Tuning a nanobody against a Rhizobiaceae spike base protein

A proline, set just after a pair of glycines and just before a threonine, is the landmark of this binding site. The target is a spike base protein of the RCAP_Rcc01079 family from Rhizobiaceae, possibly just one domain of it, and the binder is a 117-residue nanobody. All structures here were computed, and every change in binding was a prediction, not a measurement.

Target sequence: MSDTFSDSAKRASAVTASDVTVVDCQAVYVGGAGNLAVQHYDGGPTITYTAIAVGVVHRISAYRIMAATTATAIVALY

Starting nanobody: QVQLVESGGGLVQSGDSLRLSCTASGRSISSFRLGWYRQAPGKRRELVADISSAGKTNYADSVKGRFTISRDNTKDTVYLQMNSLKPEDTAVYYCNADDIKDQKAYWGKGTQVTVSS

The predicted pose of the binder on its target:
Amino acid sequence: MSDTFSDSAKRASAVTASDVTVVDCQAVYVGGAGNLAVQHYDGGPTITYTAIAVGVVHRISAYRIMAATTATAIVALY
Amino acid sequence: QVQLVESGGGLVQSGDSLRLSCTASGRSISSFRLGWYRQAPGKRRELVADISSAGKTNYADSVKGRFTISRDNTKDTVYLQMNSLKPEDTAVYYCNADDIKDQKAYWGKGTQVTVSS
């Protein structure tokens, strides 16, 4: 069961972009420049966040971080 | 506007093969990521296989080695070849298309696959 929404993450995992692997996170840190391709819900569209800002945490809920992602050093926050 | 129509479902016996087809109308599928999902009664819809616009494929672990996804852009069609079918493969199978260029997803209405022992 996921927690109620909170101000800071309790847990984090490094992300390998994948069209299959489910991350189901509440926020995403991006360390390396590129685009972030996100599926917000299963079977939904891939939304591409071009030139996503690096070195910051983004308040993006992501079901999957899709293989089309070119950004690097991605960390899912829970 | 894209419409997806699945075909090829039916009742088969354990060990049989089926080939599902999904044909898109309204637009060329050349830019689409295409996939097959399935949903058994009382279960969540799950990814079975998908294929990128460049032809890269991914499979759920439960179907690796038995199922093959392919696409034919000239016919605007995605296929799922299902070999060595098992009763646990029984589900409604849905075609899914993700048009990355317009950031929209499309779903077919589904086709029933039933595998008896």

Residues are numbered straight along each chain, without an antibody scheme. The landmark is the target's Pro45, in a loop running from Asp42 to Thr46 that leads into a strand at Ile47 and Thr48. In the starting model, the nanobody's CDR3 lay along this stretch, while its framework residues Tyr37, Arg45 and Trp107 met Asp42 and Gly43. CDR2 faced another target loop carrying Asp19 and Val20. Each mutant was compared with the reference, meaning the best design so far, initially the starting nanobody.

With Asp50Gly + Asn58Tyr + Asn96Pro in place, the binder was predicted to underperform the reference. In CDR2, Asp50 had sat near the target's like-charged Asp19 and Asn58 had rested on Val20, while Asn96 in CDR3 had hydrogen bonded to the backbone of target Gly43. The mutant had no reliable pose. Proline cannot donate a hydrogen bond, but any of these changes could have been responsible.

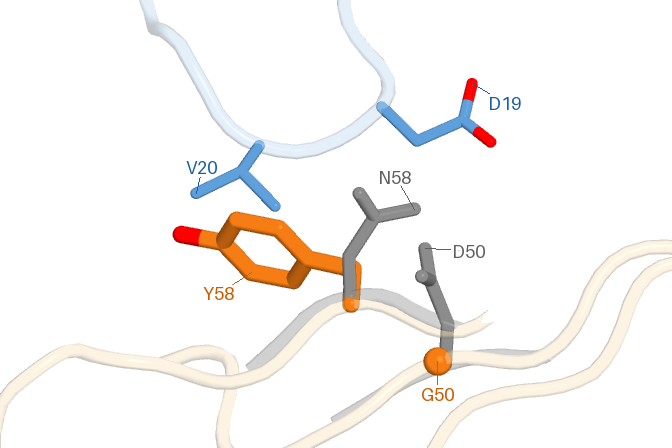
Asn58Tyr and Asp50Gly laid onto the reference pose near target Asp19 and Val20, with old side chains gray, new ones orange and target residues blue. These views use one predicted model apiece and draw its polar contacts as dashes; the discussion ignores those that don't recur across predictions.

When Arg33Trp was introduced into CDR1, predicted binding weakened. Arg33 had hydrogen bonded to the target's Thr46 and leaned against Met66. The mutant could not be placed with confidence, but a broad, rigid indole may fit poorly where a flexible chain had lain.

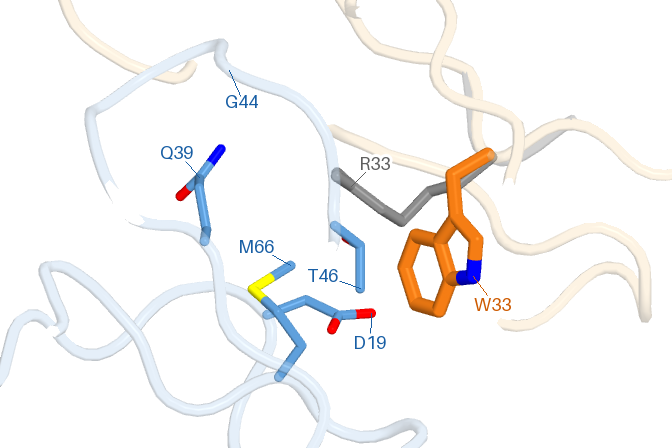
Arg33Trp overlaid on the reference pose, with target Asp19, Thr46 and Met66.

Put simply, Ala105His made the binder stick less tightly in the model. The methyl group of this CDR3 alanine had nestled against the target's Gly44 and Pro45. No dependable pose emerged with histidine, and my inference is that there was too little room for a ring.

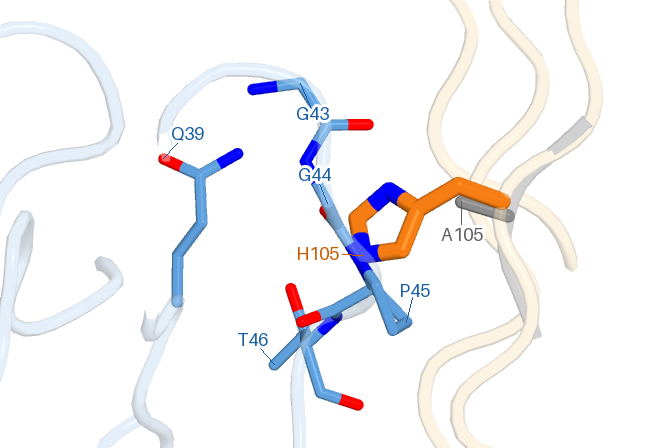
Ala105His superimposed on the reference pose beside target Gly43, Gly44 and Pro45.

If Asn96Ser was made, the expected binding was poorer. Serine can hydrogen bond, but it is shorter than asparagine and may not have reached the backbone of target Gly43. The mutant's placement was too uncertain to check that.

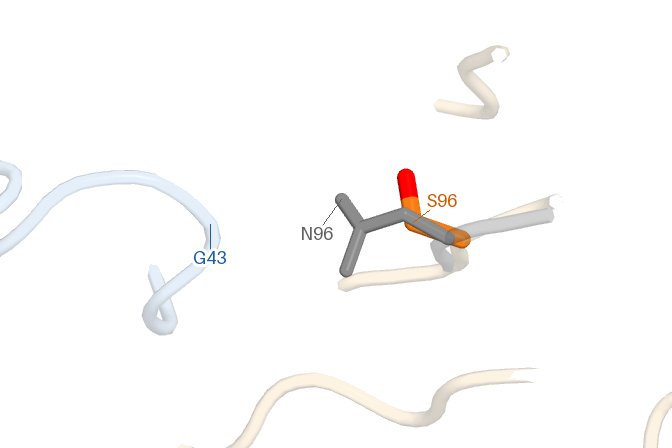
Asn96Ser laid onto the reference pose next to target Gly43.

The status of Ser52Asp was improved predicted affinity, and this mutant became the reference. Ser52 in CDR2 had made no consistent contact with the target. The new aspartate sat near the target's Asp19, like charge beside like charge, and the binder's Arg33 lost its hydrogen bond to target Thr46. These contacts do not explain the gain.

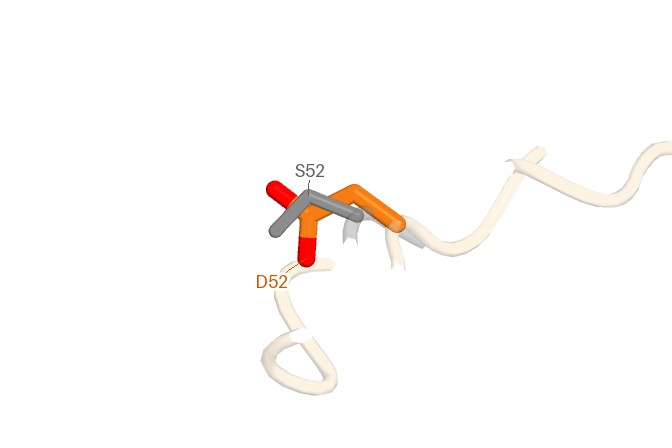
Ser52Asp in close-up, with no target residue near enough to be drawn.

For predicted binding, Ala105Thr was harmful. Alanine's fit against target Gly44 and Pro45 gave way to an uncertain pose. Threonine is smaller than histidine but branches right next to the backbone, so both results suggest a spot that tolerates little extra bulk.

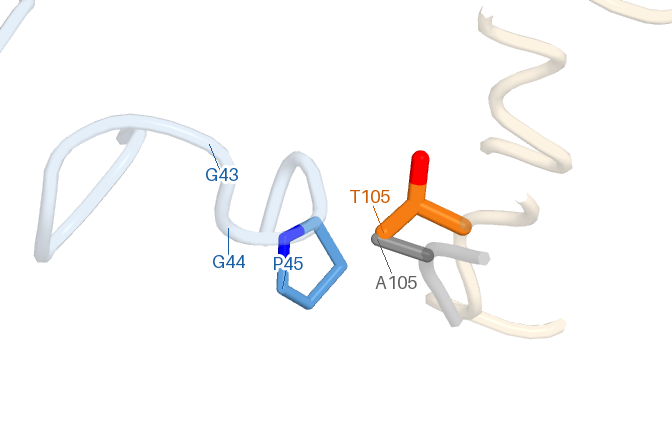
Ala105Thr beside target Gly43, Gly44 and Pro45.

Carrying Asn58Met + Asp98Val + Gln103Trp, the binder appeared to fall far short of the reference in the prediction. Asp98 in CDR3 had packed against target Pro45 and Thr46, hydrogen bonding to both the backbone and side chain of that threonine. Gln103 had lain on target Ile47 and bonded to the Thr48 backbone, and Asn58 had touched Val20. No trustworthy pose remained. Valine has no side-chain group for hydrogen bonding, though its share of the loss cannot be separated out.

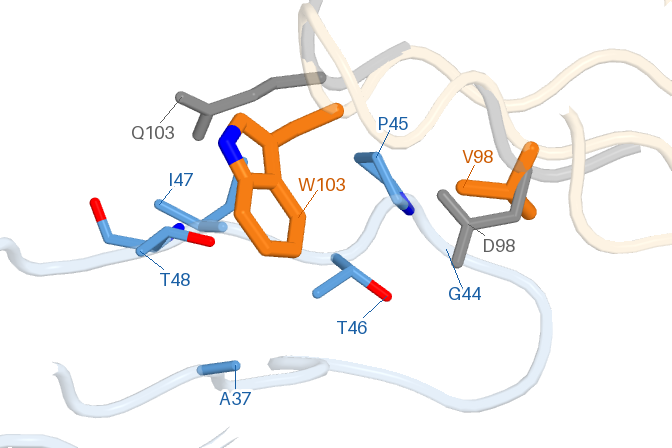
Gln103Trp and Asp98Val overlaid on the reference pose along target Pro45, Thr46, Ile47 and Thr48.

Introducing Asp98Thr + Ile100Gly greatly weakened computed binding. Ile100, also in CDR3, had only grazed the target's Thr46, which Asp98 had gripped. The mutant's pose was unresolved. A hydroxyl may be a poor substitute for the carboxylate, or glycine may have made the loop too floppy.

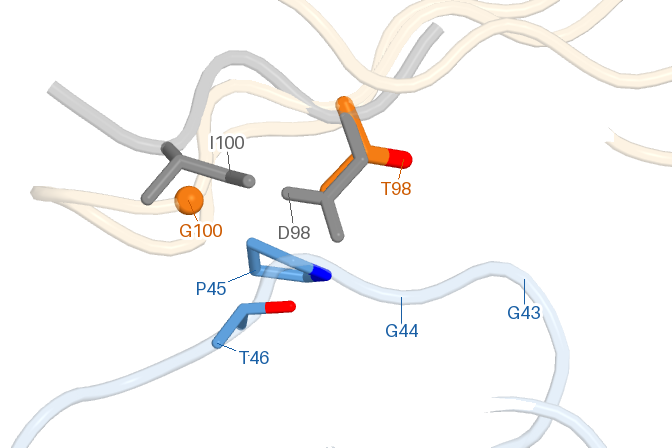
Asp98Thr and Ile100Gly laid onto the reference pose near target Gly44, Pro45 and Thr46.

In short, Ile100Gln + Lys101Arg + Lys104Glu made the modelled binder stick much less tightly. These CDR3 residues had done little directly: Ile100 brushed target Thr46, Lys104 brushed Pro45, and Lys101 had no lasting contact. With no firm pose for the mutant, the contacts leave the loss unexplained. Reversing a charge against a fairly acidic site is one possibility.

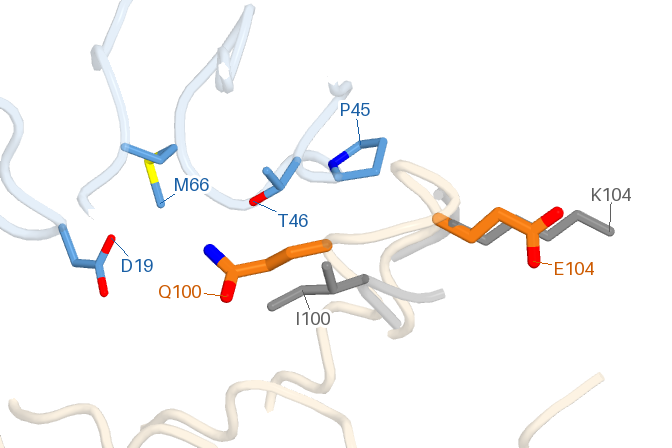
Ile100Gln and Lys104Glu superimposed on the reference pose, with target Asp19, Pro45 and Thr46.

If Asp50Thr + Asp98Glu + Ile100Leu was made, binding was likely to be far poorer. In this reference, Asp50 and Ile100 only skimmed target Asp19 and Thr46 respectively, so I would suspect position 98. Glutamate keeps the charge but adds a carbon, which could misplace the carboxylate on Thr46. No reliable pose or single change confirmed this.

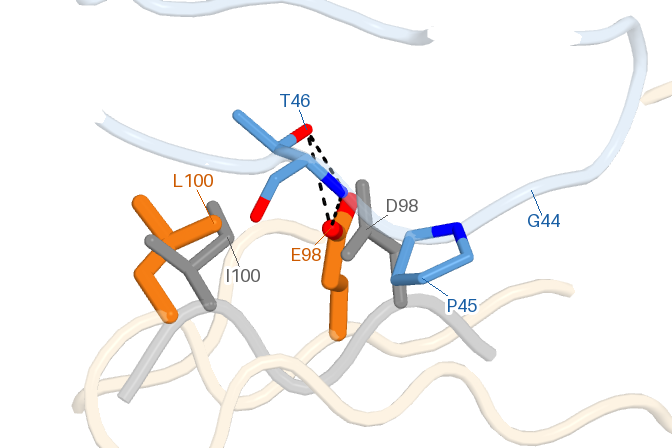
Asp98Glu and Ile100Leu next to target Gly44, Pro45 and Thr46.

Asn58Tyr, on its own, left predicted affinity sharply diminished. The asparagine had packed against the target's Val20, and the mutant found no convincing pose. An aromatic ring might seem a natural partner for valine, but it was probably too large here, which may also have hurt the first mutant.

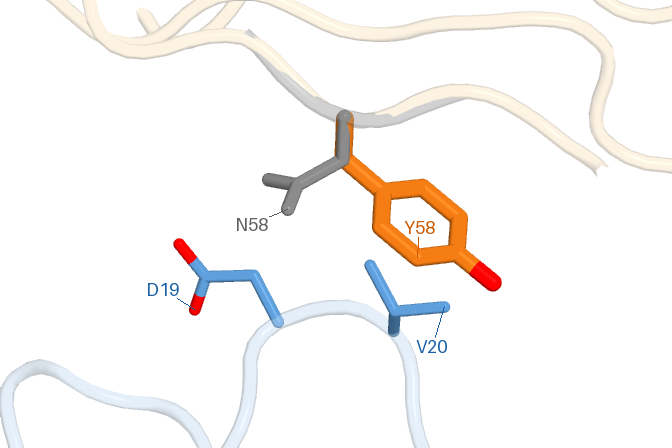
Asn58Tyr overlaid on the reference pose beside target Asp19 and Val20.

Gln103Tyr was very harmful to modelled binding. Glutamine had both covered the target's Ile47 and hydrogen bonded to the Thr48 backbone. The tyrosine mutant could not be positioned reliably. Together with the earlier tryptophan, this suggests that the edge of the target strand does not suit a big ring.

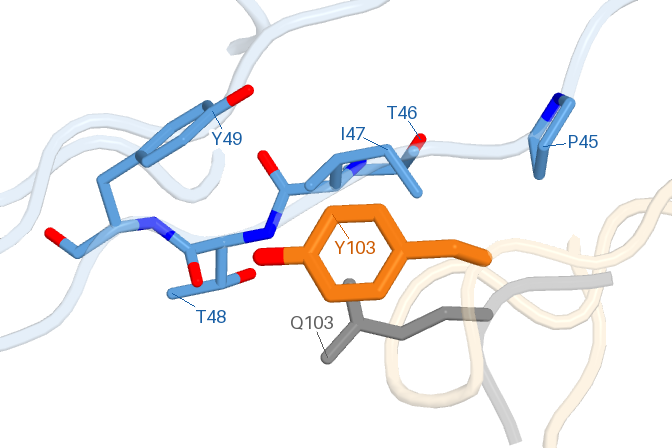
Gln103Tyr laid onto the reference pose along target Thr46, Ile47, Thr48 and Tyr49.

With Asp50Asn + Ala105Gly in place, the binder was predicted to outbind the reference and took its place, keeping Asp52. Where Asp50 had hardly met the target's Asp19, Asn50 hydrogen bonded to its backbone. Gly105 gave up alanine's packing and only brushed target Pro45. Elsewhere, the binder's Arg33 regained its bond to Thr46 and packed against Asp19, and Ile100 settled onto Thr46. Swapping an acid for an amide plausibly eased repulsion and supplied a donor, while glycine may have let CDR3 sit closer. Neither change was tested alone.

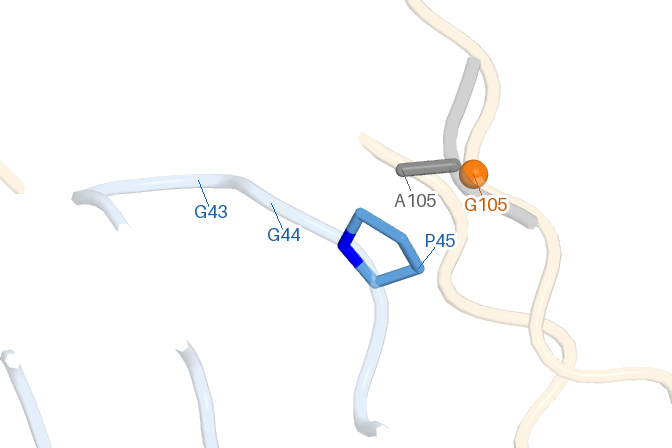
Ala105Gly beside target Gly43, Gly44 and Pro45.

When Asn50Lys + Asn96Ser + Asp98Leu went into this reference, predicted binding dropped steeply. The changes replaced Asn50, which bonded to the backbone of target Asp19, and Asp98, which bonded to Thr46. Asn96 by now made only glancing contact with target Gly43. No credible pose was found, and a lysine near Asp19 evidently did not offset whatever was lost.

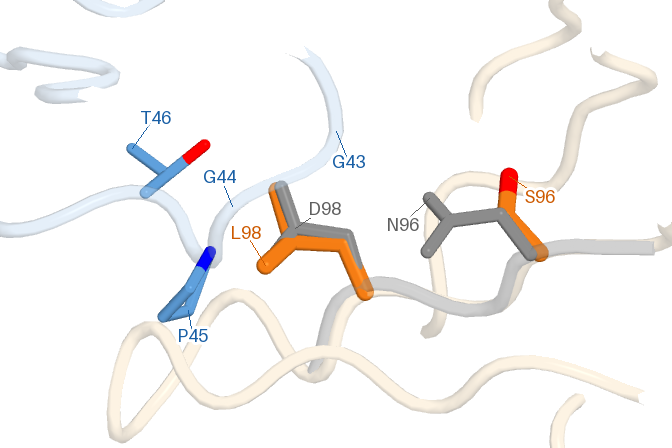
Asp98Leu and Asn96Ser superimposed on the reference pose along target Gly43 to Thr46.

Put plainly, Asp98Trp made the binder stick far less tightly in the calculation, and its pose became uncertain. This change isolated position 98. Tryptophan is much larger and cannot accept hydrogen bonds as a carboxylate does, so it probably upset both the fit against target Pro45 and the hold on Thr46.

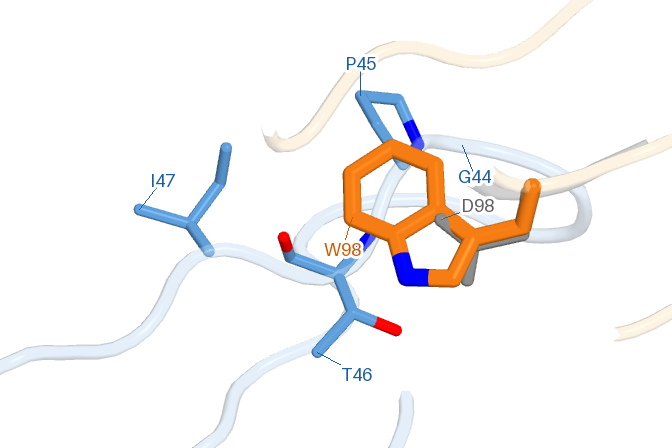
Asp98Trp overlaid on the reference pose, with target Gly44, Pro45, Thr46 and Ile47.

If Arg33Leu + Ile100Arg + Gln103Ser was made, binding was expected to be better, and all three were kept. Leu33 still packed against target Asp19 but gave up arginine's contacts with Met66 and Thr46. Arg100 retained isoleucine's packing on Thr46 and added a salt bridge to Asp19. Ser103 traded glutamine's contacts with target Ile47 and Thr48 for a hydrogen bond to the Thr46 backbone, and the binder's Tyr37 lost a bond to the Gly43 backbone. The salt bridge is an appealing explanation, but the credit belongs to the set.

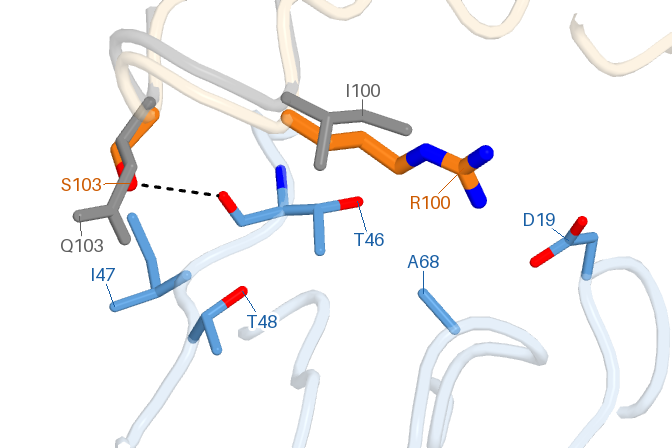
Gln103Ser and Ile100Arg, with target Asp19, Thr46, Ile47 and Thr48.

That mutant was the best design overall, differing from the start by Arg33Leu + Asp50Asn + Ser52Asp + Ile100Arg + Gln103Ser + Ala105Gly. Its predicted binding was far better than the starting nanobody's, although the modelled interface carried only moderate confidence.

Final nanobody: QVQLVESGGGLVQSGDSLRLSCTASGRSISSFLLGWYRQAPGKRRELVANIDSAGKTNYADSVKGRFTISRDNTKDTVYLQMNSLKPEDTAVYYCNADDRKDSKGYWGKGTQVTVSS

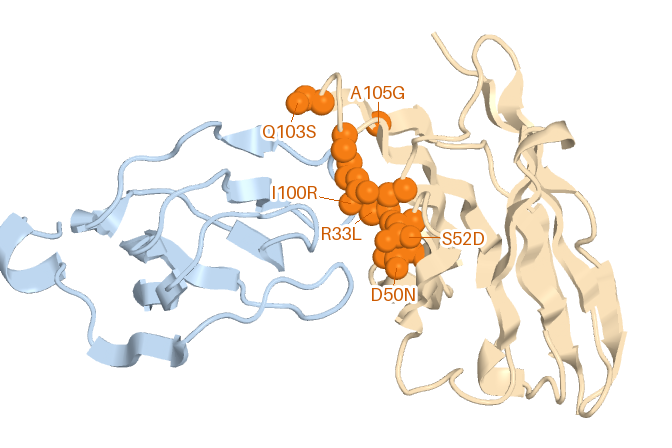
The final complex, with the target pale blue, the binder pale orange and the side chains that differ from the start as orange spheres.

The predictions favor a binder that holds the target's Thr46 and Asp19 together. At Thr46 they favor a short carboxylate at binder position 98, bonding to backbone and side chain while resting on Pro45. Every mutant that replaced it fared far worse. A small polar residue at 103 can also bond to the Thr46 backbone. Around Asp19, the favored arrangement was a neutral amide at 50, a leucine at 33 and an arginine at 100 reaching the carboxylate, though each arrived alongside other changes. Aspartate at 52 was favored too, for no clear reason, so charge matching alone is an incomplete guide.

Around that core, the models kept the binder's Tyr37 and Trp107 against target Gly43, and its Leu47 and Asn58 against Val20. They favor alanine or glycine at 105, facing Pro45, and argue against shortening Asn96 to serine. Above all they disfavor added bulk, since each aromatic ring tried alone, at 33, 58, 98, 103 or 105, lowered predicted binding.